Q: The target is a DUF5615 domain-containing protein: MLLLIDENVPDSVAKFFAARGHEVRFVRDLFPGGTPDPVIATWGNRVSAIVVTWDHDFEHLISRVPKGSKSAFHRLGRISFRCREPRGLELAQRWIASIEFHYEQALSRDDIRMIIQIQENGFKAW

The starting binder is a nanobody, numbered sequentially along its chain: QVQLVESGGGLVQAGGSLRLSCAASGSGITLDIAGWYRQAPGKQRELVAAITDDDRIFYADSVKGRFTLSRDNAKNTVYLQMNSLKPEDTAVYYCNVLDYEPYWGQGTQVTVSS

Predicted structure:
């Protein structure tokens, strides 16, 4: 997976995904200061990135999809954490096989977007 | 390979104007996500203006109302019209195109004298 790590993600979670063999790119390293969130999201969609975030408002980032575009964010995946930050690593470790399974299923679809929410006591995929 | 060629930089007096151009060339290049960034001596590169594939344009607060970004897809060119220039606008200006990788031009120097 190509993971685009949002600024509020604990380093331990990013390091875990990298140690698992996924490509990890940090928003703060790729984009100069002041780069608007819609620019970041549009690029993420182009490269089929999966955004890792603690921000539940991230869907507003992608709500401005261009009208009539074939790239209507169908390629921008998401892993959202709905848990306390100290639990992030444990929950990532617990659900990694399920995350990777859903990613492989997403690749077999025309809409390759993987949408996952990791909760204190659960896991949701769409 | 993608090439970005910036032009239009130079020395100008405060209150003056410059127009920067960035011509993109290369197989399969699009200007769907493009912009201008600048770097002053001893500072980090920062946003000036950016445009997305839905033609939304974003400006840094420091340049709003003075700078205008435009895109000509027929010419594969992005422009930055800079009006009411100030000494603090002095920087190297970089063109950026976000395709499968971020592409950067070599930069063009803008110097605004008081």

A: All structures and binding outcomes here are computed predictions, not measurements.

Q: The first variant changes binder Leu98 to Tyr in CDR3, where the leucine rests against the target's Phe31 and Trp43. What happens?

A: It is predicted to bind better and becomes the reference, the design that later substitutions build on and are compared with. Tyr98 keeps both contacts, reaches target Leu30 and hydrogen-bonds to its backbone. Binder Tyr100 also gains contact with target Leu2. The larger ring probably covers this hydrophobic patch more fully, while its hydroxyl offers the backbone a polar partner.

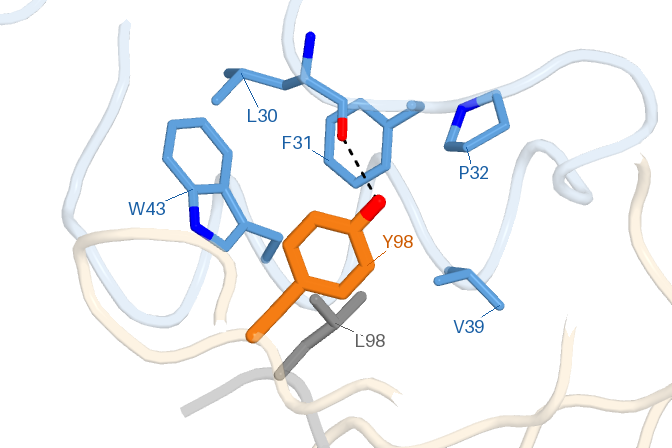
Binder Leu98 (gray) to Tyr (orange), with target Leu30, Phe31 and Trp43 in blue. Here and below, any dashes link polar atoms that lie close in one sampled model; the text counts only contacts that most of the models share.

Q: What about Ile57 to Thr with Tyr98 to Asn? Ile57 in CDR2 has no stable target contact, while Tyr98 meets target Leu30, Phe31 and Trp43.

A: Computed binding goes down, so the reference stays. Asn98 hydrogen-bonds to target Trp43 and the Leu30 backbone and still touches Phe31, but no longer packs against Leu30. Binder Leu47 also loses target Gly33 and Gly34. Polar bonds may be a poor replacement for the ring, though the two substitutions are not separated.

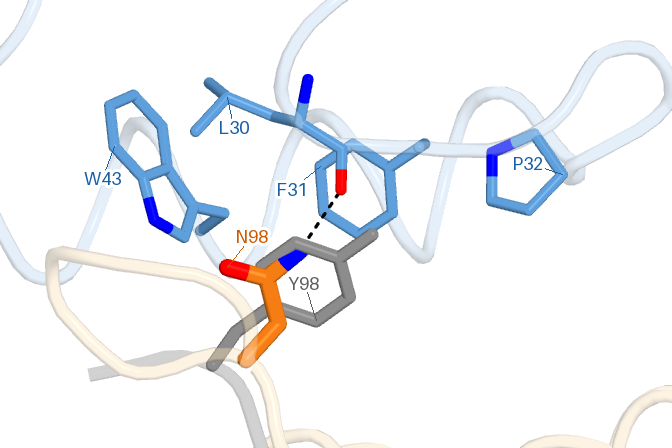
Binder Tyr98 to Asn, with target Leu30, Phe31 and Trp43.

Q: In CDR3, Asp99 makes a backbone hydrogen bond to target Trp43 and a salt bridge with Arg46. What does Asp99 to Glu do?

A: Predicted binding is about the same, and the substitution is not kept. Glu99 retains the backbone bond and loses the salt bridge, which suggests that this charge pair contributes little.

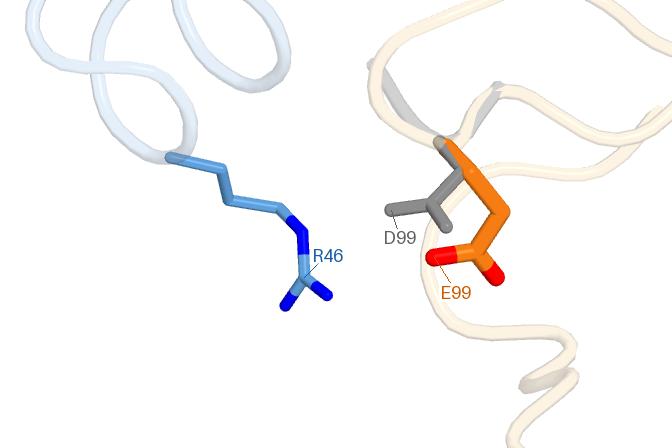
Binder Asp99 to Glu, beside target Arg46.

Q: Thr30 in the binder's CDR1 hydrogen-bonds to that same arginine. How does Thr30 to Ser fare?

A: The predicted effect is neutral, so threonine stays. Serine only grazes target Arg46, so this hydrogen bond looks dispensable too.

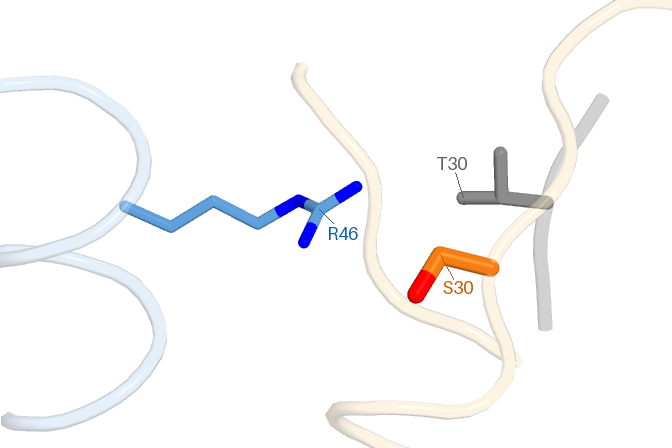
Binder Thr30 to Ser, beside target Arg46.

Q: Next come Arg56 to Leu in CDR2 and Tyr100 to Met in CDR3. Arg56 just brushes target Pro38 and Pro66. Tyr100 lies against target Leu2, Glu23 and Val47, with a hydrogen bond to Glu23.

A: Computed binding holds level, and neither is adopted. Leu56 settles against target Pro66, Met100 keeps only Val47, and binder Asp32 stops packing against target Arg46. A gain may offset the losses, or these contacts may all matter little.

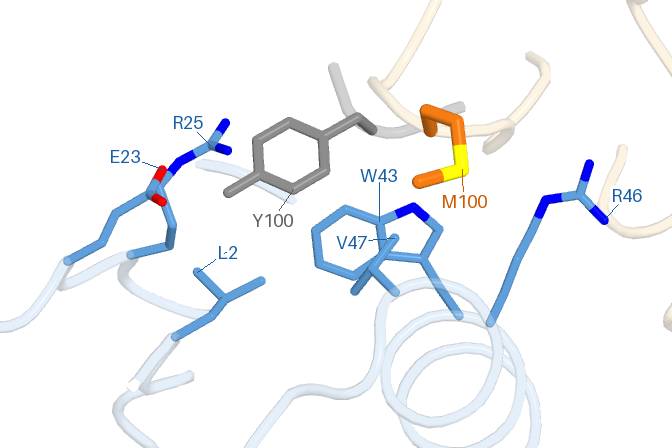
Binder Tyr100 to Met, with target Leu2, Glu23 and Val47.

Q: And Asp32 to Asn with Thr52 to Ser? Asp32 in CDR1 touches target Arg46 and forms a salt bridge with it, while Thr52 in CDR2 sits on the target helix at Val39 and Thr42.

A: Predicted binding hardly moves, leaving the reference in place. Asn32 touches Arg46 without the salt bridge, and Ser52 contacts target Pro38, Val39 and Thr42. Binder Asp53 now engages Thr42 and pairs with Arg46, while binder Ile33 loses Thr42 and Phe58 loses Val39. The neighboring aspartate may compensate for the lost charge.

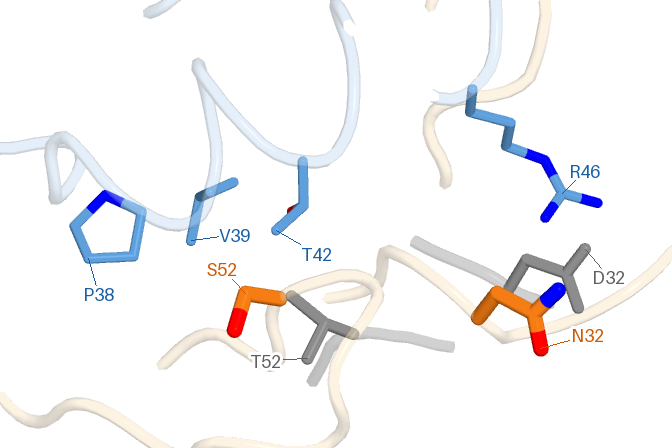
Binder Thr52 to Ser and Asp32 to Asn, with target Pro38, Val39, Thr42 and Arg46.

Q: Suppose Tyr98 to Arg comes with Glu101 to Asp. The tyrosine covers target Leu30, Phe31 and Trp43, and Glu101, also in CDR3, forms a salt bridge with target Arg25.

A: This variant is predicted to bind far worse and is set aside. Arg98 keeps Phe31, Trp43 and the backbone hydrogen bond, but neither it nor binder Pro102 packs against Leu30. Asp101 has no stable partner. A charge on the hydrophobic patch and an acid too short to reach Arg25 could both contribute.

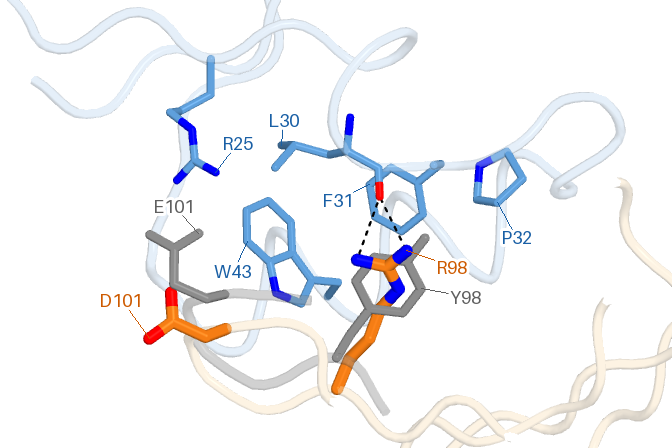
Binder Tyr98 to Arg and Glu101 to Asp, with target Arg25, Leu30, Phe31 and Trp43.

Q: What follows from Asp54 to Arg and Tyr98 to Gly? Asp54 in CDR2 makes no lasting contact, and Tyr98 occupies the target's patch around Phe31.

A: The pair is predicted to weaken binding greatly and is dropped. The model finds no reliable placement for the binder, so new contacts cannot be described. Removing the ring is a plausible cause, but a role for Arg54 cannot be excluded.

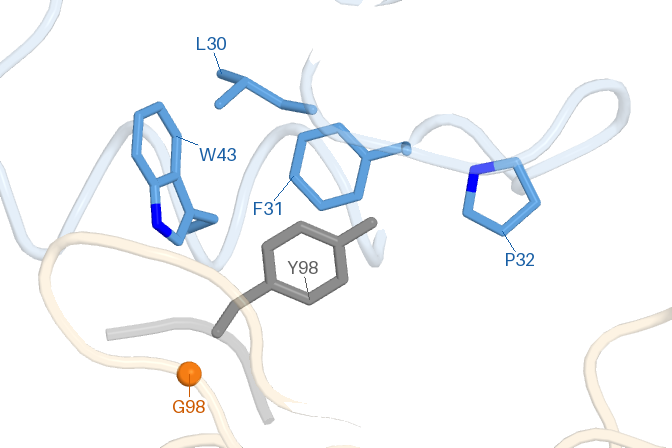
Binder Tyr98 to Gly, with target Leu30, Phe31 and Trp43.

Q: What about Tyr98 to Pro alone, at that same patch of target Leu30, Phe31 and Trp43?

A: Computed binding goes down sharply, and Tyr98 stays. Again the modeled complex is too uncertain to read. Proline lacks tyrosine's reach and hydroxyl, and its constrained backbone may also distort CDR3.

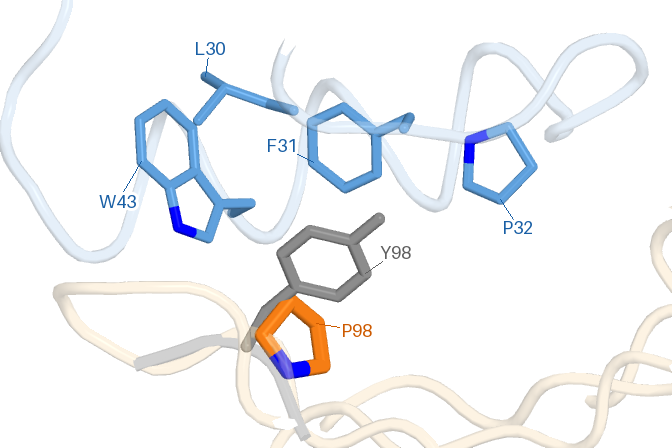
Binder Tyr98 to Pro, with target Leu30, Phe31 and Trp43.

Q: In the reference, Asp53 of CDR2 only skims target Thr42. What does Asp53 to Asn do?

A: It is predicted to bind about equally well and is not retained. Asn53 makes the same marginal contact, so the charge here seems unimportant in this design.

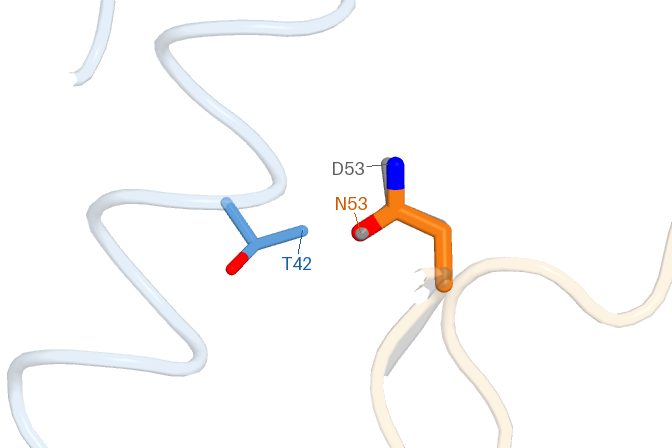
Binder Asp53 to Asn, beside target Thr42.

Q: Phe58 in CDR2 lies across target Pro36, Pro38 and Val39. How does Phe58 to Pro turn out?

A: It is predicted to diminish binding, so phenylalanine remains. Pro58 reaches only Pro36. Binder Asp53 gains contact with target Thr42, but framework Leu47 loses its backbone hydrogen bond with target Gly33 and its contact with Gly34. The broad ring probably suits the target's nonpolar prolines and helps seat the nearby framework.

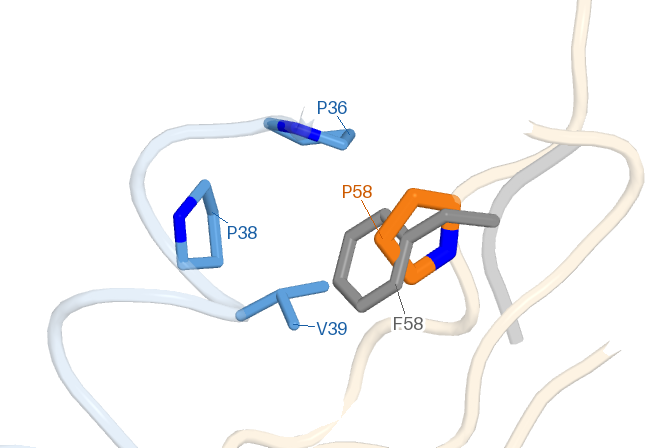
Binder Phe58 to Pro, with target Pro36, Pro38 and Val39.

Q: Now Thr30 to Ser is paired with Ala50 to Gly. Binder Thr30 hydrogen-bonds to target Arg46, and Ala50 in CDR2 lightly touches target Val39.

A: The predicted effect is negative, and the reference stands. Ser30 keeps the hydrogen bond here, Gly50 has no consistent contact, and binder Leu47 picks up target Thr35. Since Thr30 to Ser alone is neutral, glycine is the likelier cause. The contacts explain little, though losing the methyl group might loosen the base of CDR2.

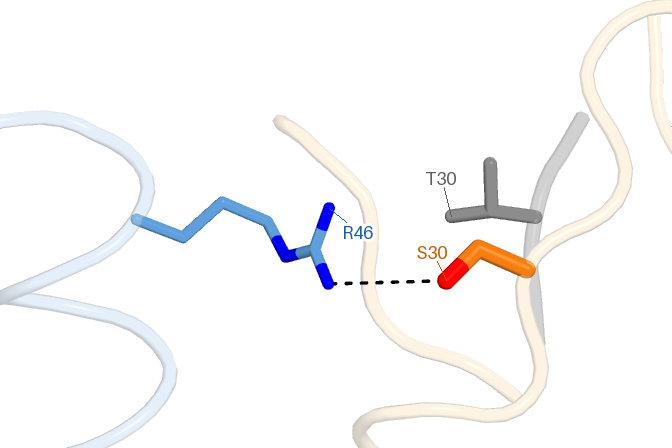
Binder Thr30 to Ser, with target Arg46.

Q: What about Asp53 to Glu with Tyr98 to Arg? Asp53 scarcely meets target Thr42, while Tyr98 presses against target Leu30, Phe31 and Trp43.

A: Computed binding goes down steeply, so neither is kept. Glu53 contacts Thr42 and forms a salt bridge with target Arg46, which loses its bond to binder Thr30. Arg98 again keeps the backbone hydrogen bond, Phe31 and Trp43, while it and binder Pro102 lose their packing against Leu30. Both Arg98 variants fare badly, which casts suspicion on arginine, although neither isolates it.

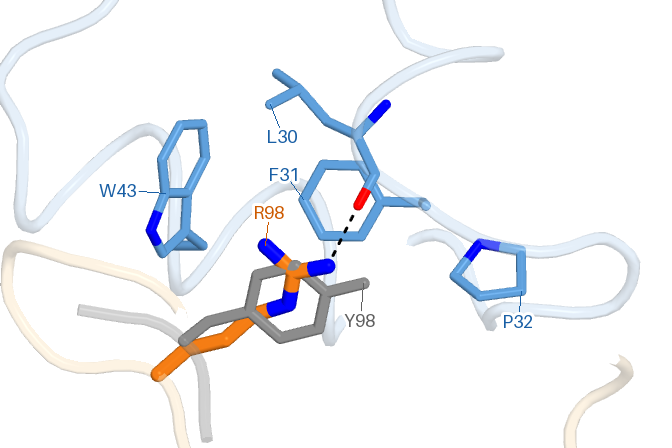
Binder Tyr98 to Arg, with target Leu30, Phe31 and Trp43.

Q: Another variant combines Thr52 to Leu with Asp99 to Glu. Thr52 touches target Val39 and Thr42, and Asp99 bonds to target Trp43 and Arg46. What is the result?

A: It is predicted to strengthen binding and becomes the reference, carrying both substitutions forward. Leu52 contacts target Pro38, Val39 and Thr42, while Glu99 keeps only the backbone bond to Trp43. Binder Ile33 gains contact with Arg46, Thr30 loses its bond to that arginine, and Phe58 gives up Val39.

Asp99 to Glu alone is neutral, so leucine probably supplies the gain. Ser52 reaches the same target residues in an earlier variant without a net benefit, suggesting that nonpolar bulk is what counts.

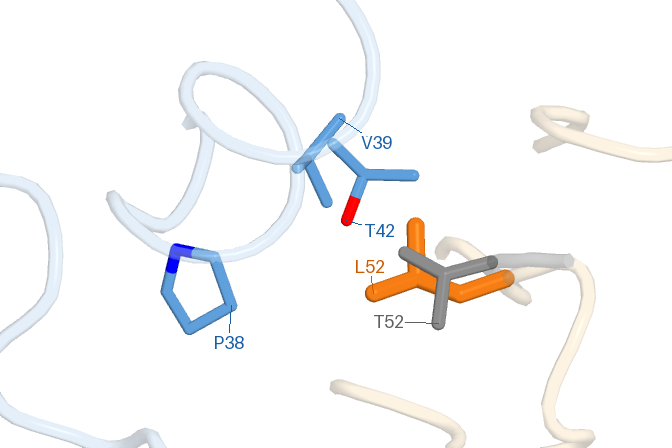
Binder Thr52 to Leu, with target Pro38, Val39 and Thr42.

Q: With Leu52 now against target Pro38, Val39 and Thr42, what does Leu52 to Arg do?

A: It is predicted to bind worse, so leucine stays. Arg52 holds only Thr42, although binder Thr30 regains target Arg46 and binder Phe58 regains Val39. A long, charged side chain seems poorly matched to this largely nonpolar helix face.

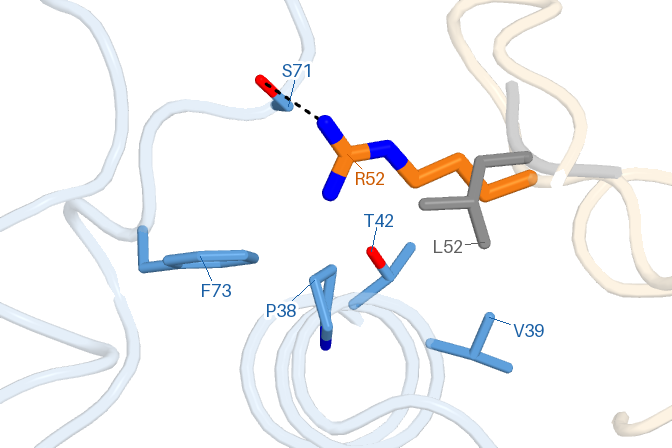
Binder Leu52 to Arg, with target Pro38, Val39, Thr42, Ser71 and Phe73.

Q: How about Tyr100 to Leu with Pro102 to Arg in CDR3? Tyr100 contacts target Leu2, Glu23 and Val47, and Pro102 leans on target Leu30.

A: The predicted effect is strongly negative, and the pair is discarded. No dependable binding arrangement emerges. An earlier variant tolerates Met100, hinting that replacing a rigid proline with a charged residue is the greater problem, but either substitution could be responsible.

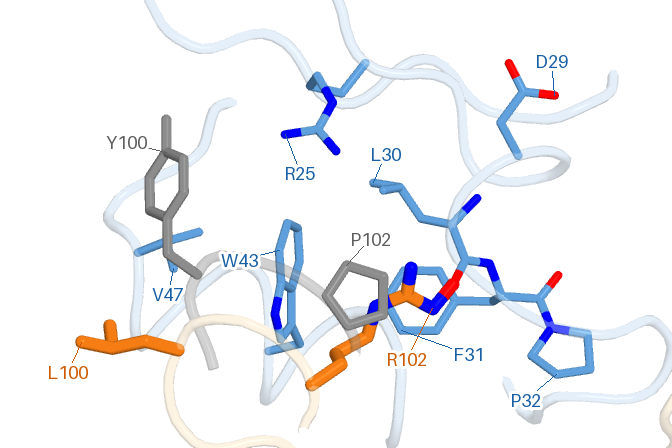
Binder Tyr100 to Leu and Pro102 to Arg, with target Arg25, Leu30, Trp43 and Val47.

Q: And Leu52 to Pro with Pro102 to Trp? Leu52 covers target Pro38, Val39 and Thr42, while binder Pro102 meets target Leu30.

A: This is predicted to diminish binding severely, and the reference is unchanged. The binder's position is too uncertain to assign contacts. Proline could distort CDR2 and tryptophan could crowd the target, but their effects cannot be told apart.

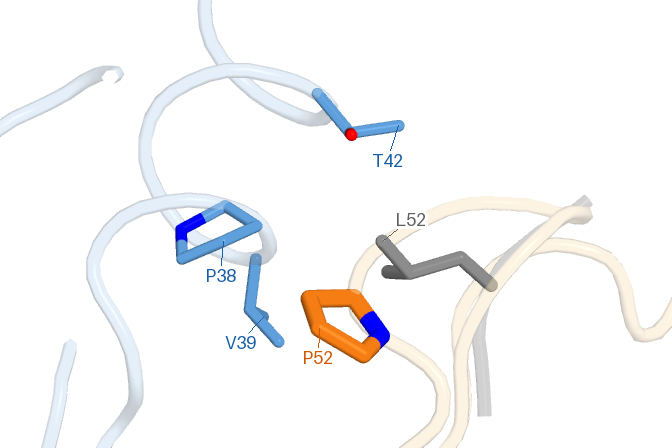
Binder Leu52 to Pro, laid onto the reference's pose, with target Pro38, Val39 and Thr42.

Q: What does Tyr98 to Thr do, given the tyrosine's contacts with target Leu30, Phe31 and Trp43?

A: It is predicted to bind much worse, so tyrosine is retained. Thr98 touches Phe31 and Trp43 but loses both packing and hydrogen bonding with Leu30. In the binder's framework, Arg45 loses target Pro32, and Leu47 loses target Gly33 and Gly34. Threonine appears too short to span the patch, which may unsettle the hold on the adjoining target loop.

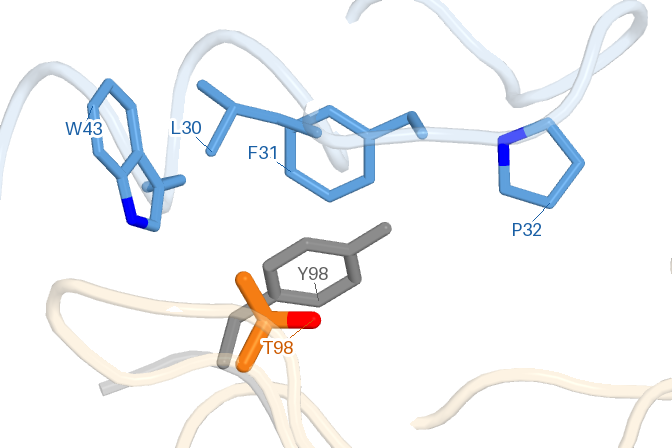
Binder Tyr98 to Thr, with target Leu30, Phe31, Pro32 and Trp43.

Q: Binder Asp32 lies against target Arg46 in a salt bridge. What happens with Asp32 to Ser?

A: Computed binding is essentially unchanged, and Asp32 stays. Serine still touches Arg46 and hydrogen-bonds to it, so a neutral polar partner seems sufficient.

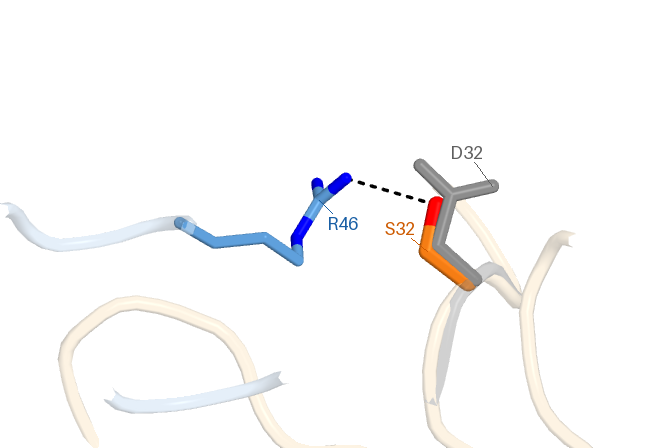
Binder Asp32 to Ser, beside target Arg46.

Q: Which design comes out best overall?

A: The one carrying Thr52 to Leu, Leu98 to Tyr and Asp99 to Glu. It is predicted to bind far better than the start, and its interface is modeled with confidence.

Its sequence is: QVQLVESGGGLVQAGGSLRLSCAASGSGITLDIAGWYRQAPGKQRELVAAILDDDRIFYADSVKGRFTLSRDNAKNTVYLQMNSLKPEDTAVYYCNVYEYEPYWGQGTQVTVSS

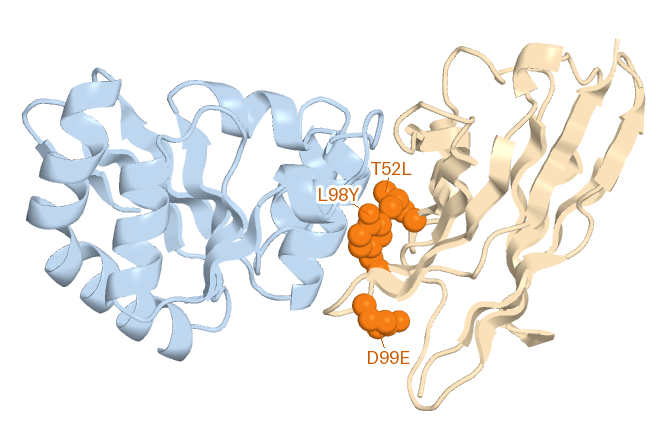
The whole final complex, with the target pale blue, the binder pale orange, and binder Leu52, Tyr98 and Glu99 as orange spheres.

Q: What does this target want from a binder?

A: The predictions favor good coverage of two largely nonpolar patches. At binder position 98 they favor tyrosine, which spans target Leu30, Phe31 and Trp43 and bonds to the Leu30 backbone. Across target Pro36, Pro38, Val39 and Thr42, they favor an aliphatic side chain such as Leu52 beside the ring of Phe58. The binder's framework supports both, with Tyr37, Arg45, Leu47 and Trp104 holding the target loop from Pro32 to Pro36.

Individual polar contacts to target Arg46 look less critical, since binder positions 30, 32 and 99 accept other polar residues. The predictions disfavor threonine or proline at 98, arginine at 52 and proline at 58. With less certainty, because the substitutions come in pairs, they also argue against asparagine, glycine or arginine at 98, glycine at 50, and bulky replacements for Pro102.